Designing a nanobody against a DUF2922 domain-containing protein from Tepidibacter

Target sequence: MEKRLDMKFVKSDGKKVTVKVHSLKDDVDDSAIDALMDYIVSKNLFKFSGESIVKKESAEIVTTQTENVHIN

Starting nanobody, numbered sequentially like the target: QVQLQESGGGLVQAGGSLRLSCVASGRTSSSSIMVWFRQAPGKERKFVAAIIGESPMIAESVKGRFTISRDNAKNTVHLQMNSLKPEDTAVYYCHSYDSKTGDSYWGKGTQVTVSS

All structures and binding changes here are computer predictions, and none has been measured.

1. Q: Is predicted binding stronger or weaker with Met57Phe in the binder's CDR2? A: Stronger. Met57 lies against the target's Leu5, Val21, Leu24 and Leu36. Phenylalanine gives up Leu24 but adds Val28, Ala32 and Ile33 of the target, so its broad, rigid ring probably fills this hydrophobic pocket more fully. The mutant becomes the template, the design on which further replacements are made.

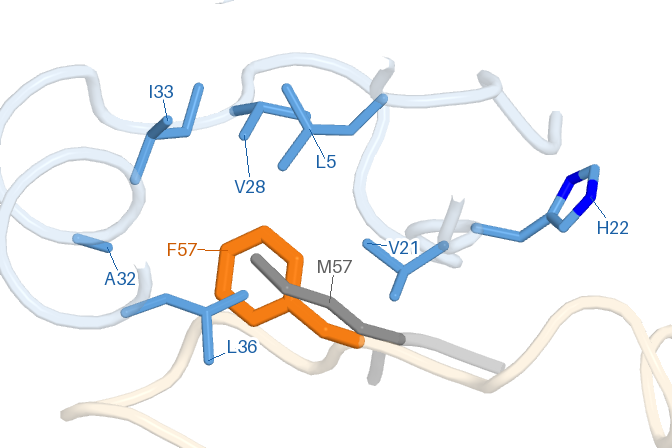
Met57Phe, with the old side chain in gray, the new one in orange and target residues, including Leu5, Val21 and Leu36, in blue. In every panel, a dashed line is a polar contact in that particular model; the text follows the consensus of the predictions, so the two can differ.

2. Q: Can Phe57Met/Ile58Lys in CDR2 be regarded as beneficial for engaging the target? A: No, it is predicted to be highly detrimental. The template has its ring in the pocket and a backbone hydrogen bond from Ile58 to the target's His22, whereas the mutant cannot be placed reliably. Reverting to methionine presumably costs something, but the lysine's share cannot be separated.

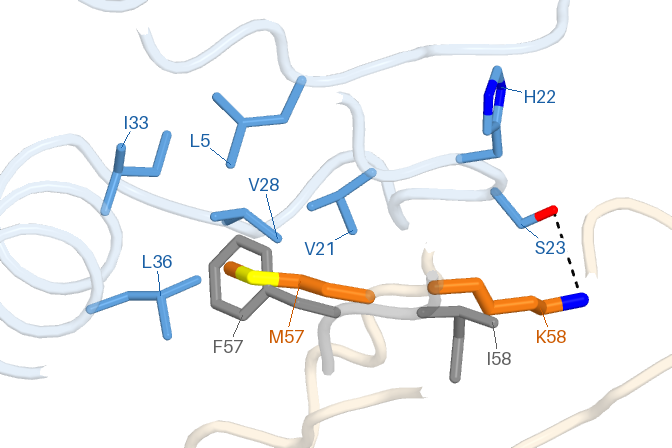
Phe57Met/Ile58Lys near the target's Leu5, Val21, His22 and Leu36.

3. Q: Is the Val35Trp/Phe57Trp mutant expected to bind less well than the template? A: Yes, far less well. In CDR1, Trp35 keeps valine's contact with the target's Tyr39 and adds Leu36. The binder shifts, however, and Trp57 ends up outside the pocket, against the target's Val19 and Phe46. The added bulk may not fit the original arrangement, though either tryptophan could be responsible.

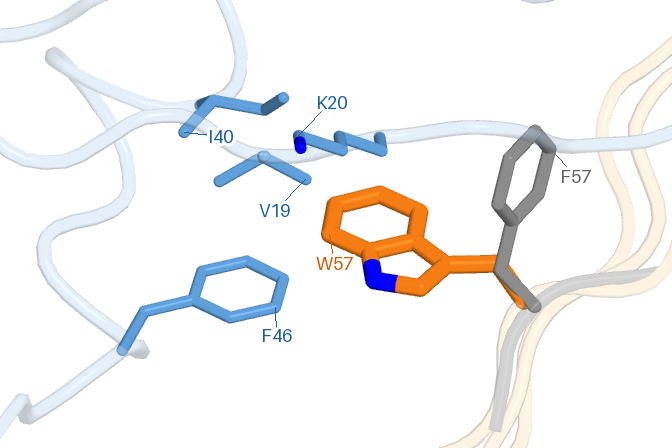
Phe57Trp with the target's Val19, Lys20, Ile40 and Phe46, the old binder laid onto the new pose.

4. Q: How does Ile33Thr in the binder's CDR1 alter the modelled interaction? A: It leaves it essentially unaltered. Threonine rests against the target's Tyr39 as isoleucine does, suggesting that a smaller, more polar branched side chain can do this job. Elsewhere, binder Ser104 gains a hydrogen bond to target Lys43, with no evident net benefit. The template stays.

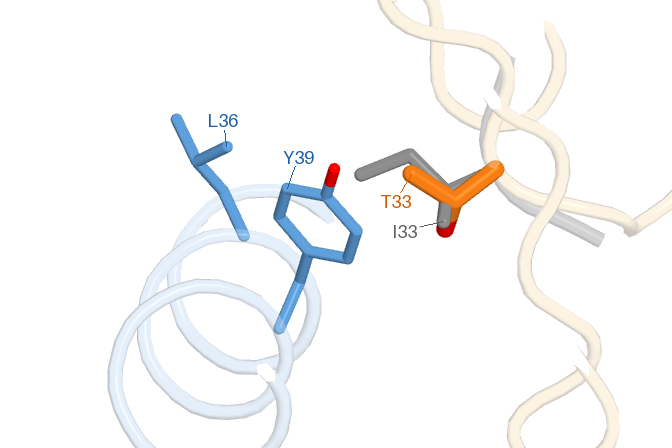
Ile33Thr beside the target's Leu36 and Tyr39.

5. Q: Does Ile58Tyr in CDR2 give enhanced predicted affinity over the template? A: Yes, enhanced. The backbone hydrogen bond to the target's His22 persists, and tyrosine also reaches the target's Leu24, which the binder's Pro56 and Thr67 cease to touch. The ring may cover this loop better, although the exchange of contacts only partly explains the gain. Tyr58 joins Phe57 in the template.

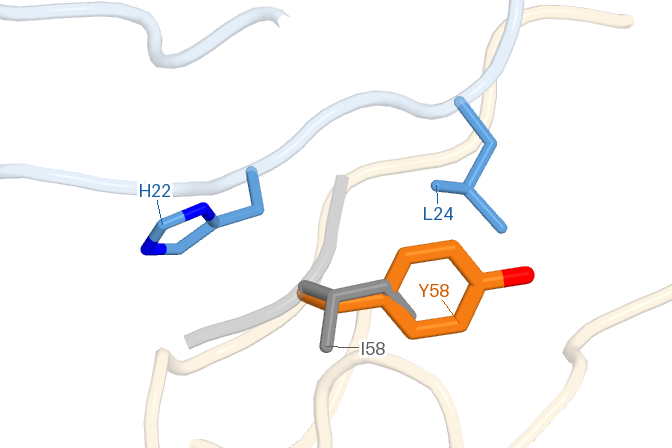
Ile58Tyr with the target's His22 and Leu24.

6. Q: Which word fits the computed binding of the CDR3 mutant Ser104Ile, stronger or weaker? A: Weaker, by a wide margin. Serine only grazes the target's Lys43, while isoleucine finds no lasting partner and the binder docks differently. So faint a contact does not explain so large a loss. Perhaps a branched, nonpolar side chain here disturbs the shape of CDR3.

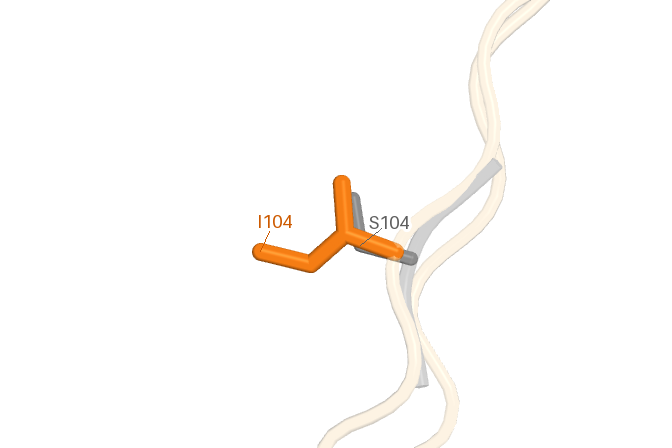
Ser104Ile, the old binder laid onto the new pose, with no target residue near enough to draw.

7. Q: Is the binder's Ile33Val/Ile52Val pair beneficial for target engagement? A: Yes, it is predicted to help. Val33 in CDR1 retains the target's Ala35 and Tyr39, while Val52 in CDR2 keeps Ala32 and lets go of Ala35 and Leu36. Binder Phe57 now reaches target Leu24, and binder Tyr97 reaches target Ser42. Shorter side chains may let the binder settle better against the helix, but neither can be credited alone. Both enter the template.

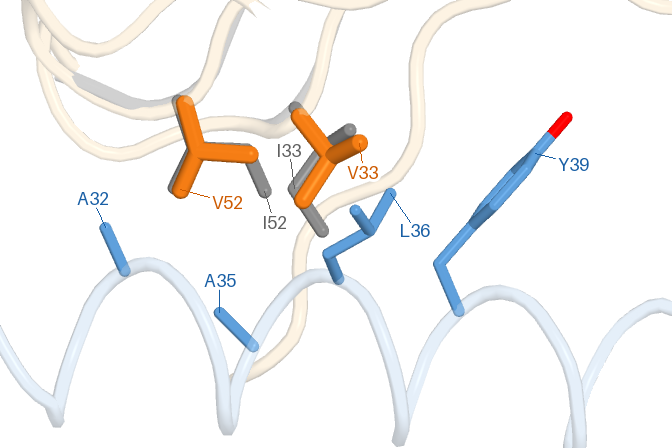
Ile33Val/Ile52Val facing the target's Ala32, Ala35, Leu36 and Tyr39.

8. Q: Does the Val52Phe mutant bind less well than the template in the model? A: Yes, much less well. Valine sits against the target's Ala32, whereas phenylalanine turns up at a different patch, formed by Val21, Ile40, Leu45 and Phe46. Binder Tyr58 also loses its side-chain contact with the target's His22 and Ser23. A site that accepts isoleucine or valine probably lacks room for a ring.

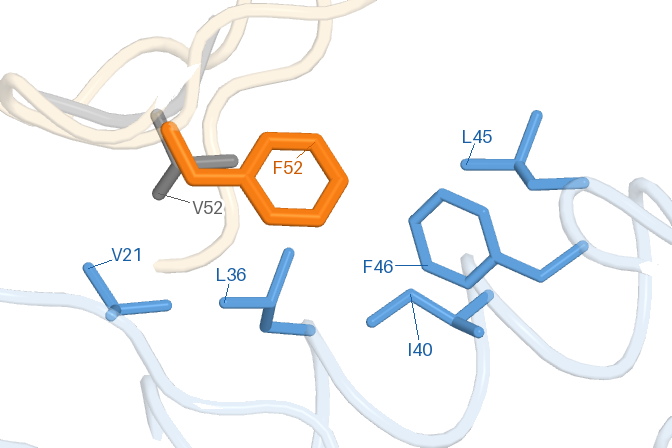
Val52Phe with the target's Val21, Ile40, Leu45 and Phe46, the old binder laid onto the new pose.

9. Q: What does Phe57Leu in CDR2 do to the predicted interaction? A: It diminishes it greatly. Phenylalanine is surrounded by the target's Leu5, Val21, Leu24, Val28, Ile33 and Leu36, but with leucine no dependable binding arrangement emerges. Hydrophobicity alone is apparently insufficient. The flexible methionine of the starting design reaches into this pocket and phenylalanine suits it better, while leucine may be too short or awkwardly shaped.

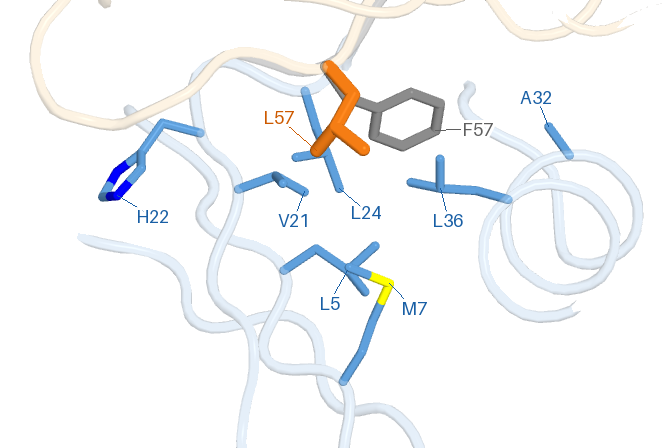
Phe57Leu laid onto the earlier design's pose, among the target's Leu5, Val21, Leu24 and Leu36.

10. Q: Does the binder's Ser55Ala/Ser104Thr pair enhance computed affinity? A: No, it is sharply diminished. Ala55 in CDR2, like serine, only brushes the target's Lys25 and Ala32. Thr104 still touches the target's Lys43 but lacks the hydrogen bond that serine makes in this template, and binder Glu54 loses its backbone hydrogen bond to target Lys25. Branching at 104 may again be unwelcome, though the two replacements are not tested apart.

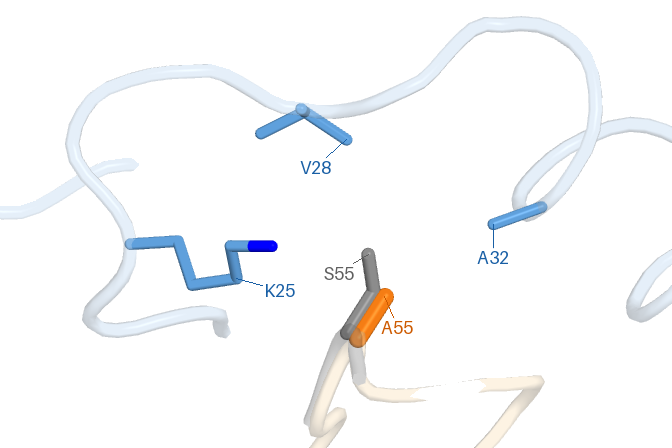
Ser55Ala near the target's Lys25, Val28 and Ala32.

11. Q: Stronger or weaker: how is the Val35Phe/Tyr97Phe mutant predicted to bind? A: Far weaker. Phe35 adds the target's Leu36 to its Tyr39 contact, but the binder's framework Phe37 loses Tyr39. In CDR3, Phe97 keeps the target's Tyr39 and Lys43 but, having no hydroxyl, gives up the hydrogen bond to Ser42. Crowding at 35 is plausible, since Trp35 also displaces Phe37 from Tyr39, but neither replacement is isolated.

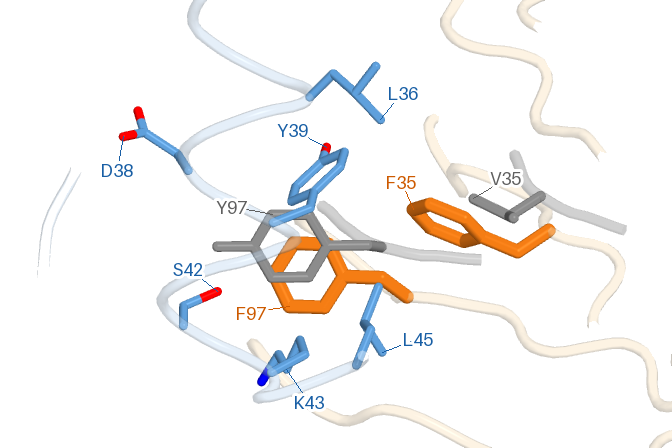
Val35Phe/Tyr97Phe with the target's Leu36, Tyr39, Ser42 and Lys43.

12. Q: Can Gly53Asn in CDR2 be counted as beneficial? A: No, it is inconsequential for predicted binding. Neither glycine nor asparagine keeps up any contact with the target, so the added amide has no partner there. A few contacts change elsewhere with no clear net effect, and the template keeps glycine.

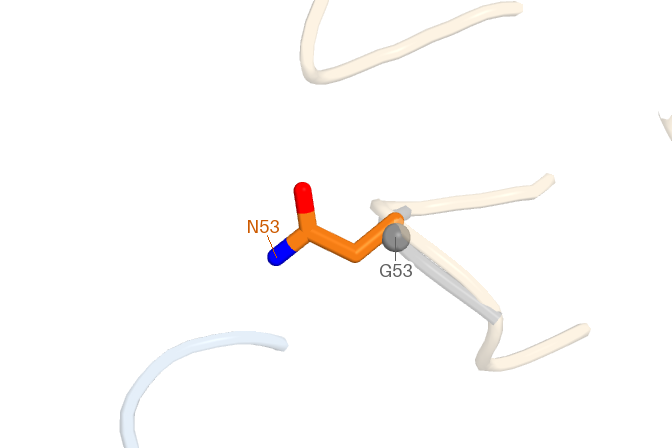
Gly53Asn, with no target residue close enough to draw.

13. Q: Is the CDR3 mutant Tyr97Trp expected to bind less well than the template? A: No, about as well. Tryptophan keeps the target's Tyr39, Ser42 and Lys43 and extends to Asp38, but makes no hydrogen bond to Ser42. That bond thus seems dispensable, at least when a larger ring covers more of the helix. Tyr97 stays in the template.

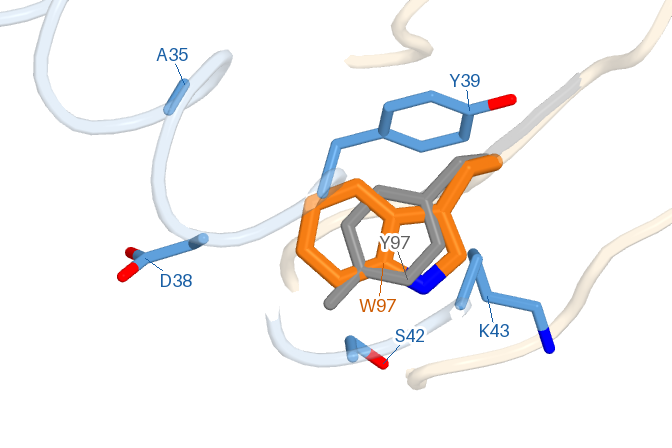
Tyr97Trp against the target's Asp38, Tyr39, Ser42 and Lys43.

14. Q: How does the binder's Val35Thr/Ser55Arg pair alter the interaction? A: The modelled interaction is diminished. Thr35 adds a hydrogen bond to the target's Tyr39, and Arg55, unlike the loosely engaged serine, forms a salt bridge with the target's Asp27. Meanwhile, binder Phe37 loses target Tyr39, and binder Glu54 its backbone bond to target Lys25. Polar groups must shed water to pair up, so the new bonds may not repay their cost. Which replacement matters more is unresolved.

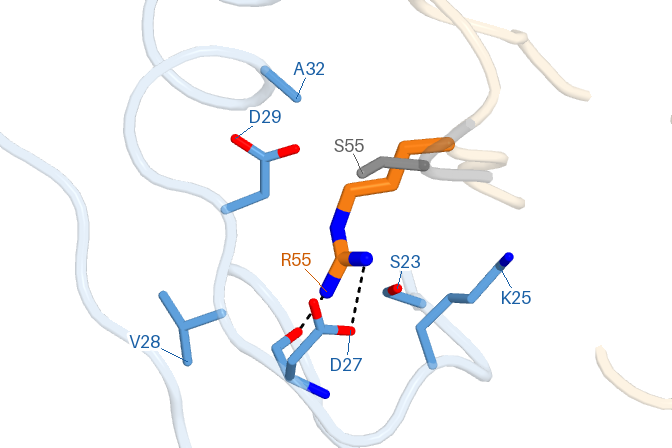
Ser55Arg with the target's Lys25, Asp27, Asp29 and Ala32.

15. Q: Does Ala50Leu/Tyr58Phe in CDR2 show enhanced predicted affinity? A: No, it is greatly diminished. In the template, Ala50 lies just within reach of the target's Leu36, and Tyr58 lies along the target's His22 and Ser23. The mutant yields no trustworthy complex. Since isoleucine is workable at 58 without a hydroxyl, crowding by Leu50 is a reasonable suspicion, though an untested one.

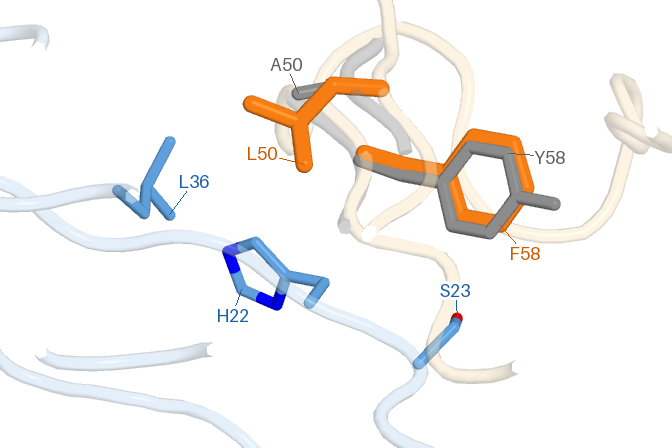
Ala50Leu/Tyr58Phe laid onto the earlier design's pose, near the target's His22, Ser23 and Leu36.

16. Q: Is computed binding stronger or weaker with Pro56Gly in CDR2? A: Weaker. Proline leans on the target's Lys25, whereas glycine only skims His22, Ser23 and Leu24. The neighbors change too: binder Phe57 loses target Leu24, and binder Tyr58 trades side-chain contact with His22 and Ser23 for Leu24. Proline's rigid backbone probably helps hold both rings in position, which flexible glycine would do less well.

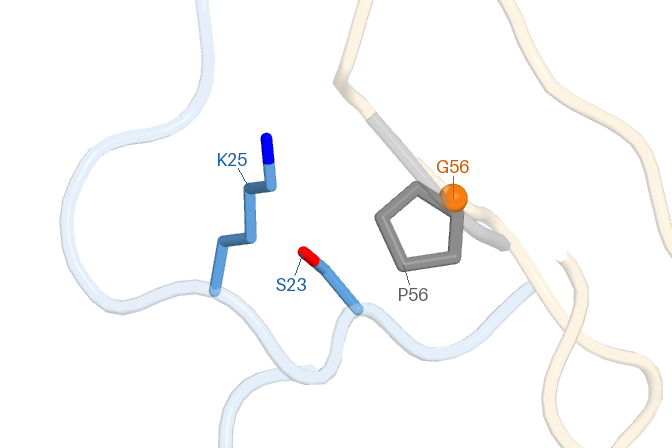
Pro56Gly beside the target's Ser23 and Lys25.

The best design overall is the template from mutant 7, carrying Ile33Val/Ile52Val/Met57Phe/Ile58Tyr. It is predicted to bind far better than the starting nanobody, and its interface is modelled with confidence.

Final sequence: QVQLQESGGGLVQAGGSLRLSCVASGRTSSSSVMVWFRQAPGKERKFVAAIVGESPFYAESVKGRFTISRDNAKNTVHLQMNSLKPEDTAVYYCHSYDSKTGDSYWGKGTQVTVSS

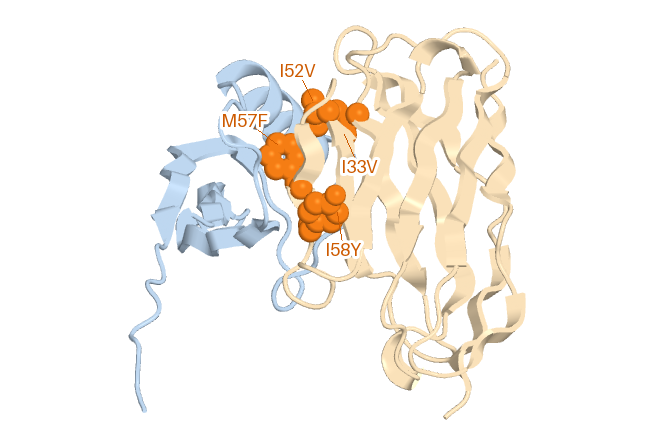
The whole final complex, with the target in pale blue, the binder in pale orange and the side chains that differ from the start as orange spheres.

For this target, the predictions favor a binder anchored by CDR2. Phenylalanine is the preferred residue at 57, in the pocket around the target's Leu5, Val21 and Leu36. It is flanked by a rigid Pro56 and by Tyr58, whose backbone bonds to the target's His22.

Along the target's helix, the predictions favor compact side chains at binder positions 33, 35 and 52, a large aromatic (tyrosine or tryptophan) at 97, and serine at 104 beside the target's Lys43. Other binder residues contribute but are never varied: His95 hydrogen-bonds to the target's Tyr39, Lys63 pairs with its Glu2, and the framework aromatics Phe37, Phe47 and Trp106 cover its Leu45 and Phe46.

The predictions argue against leucine at 57, phenylalanine at 52, glycine at 56 and isoleucine at 104. Extra bulk at 35 or 50 is also suspect, though only from paired replacements. An added hydrogen bond or salt bridge does not ensure better predicted binding, and close hydrophobic fit appears to be the safer guide.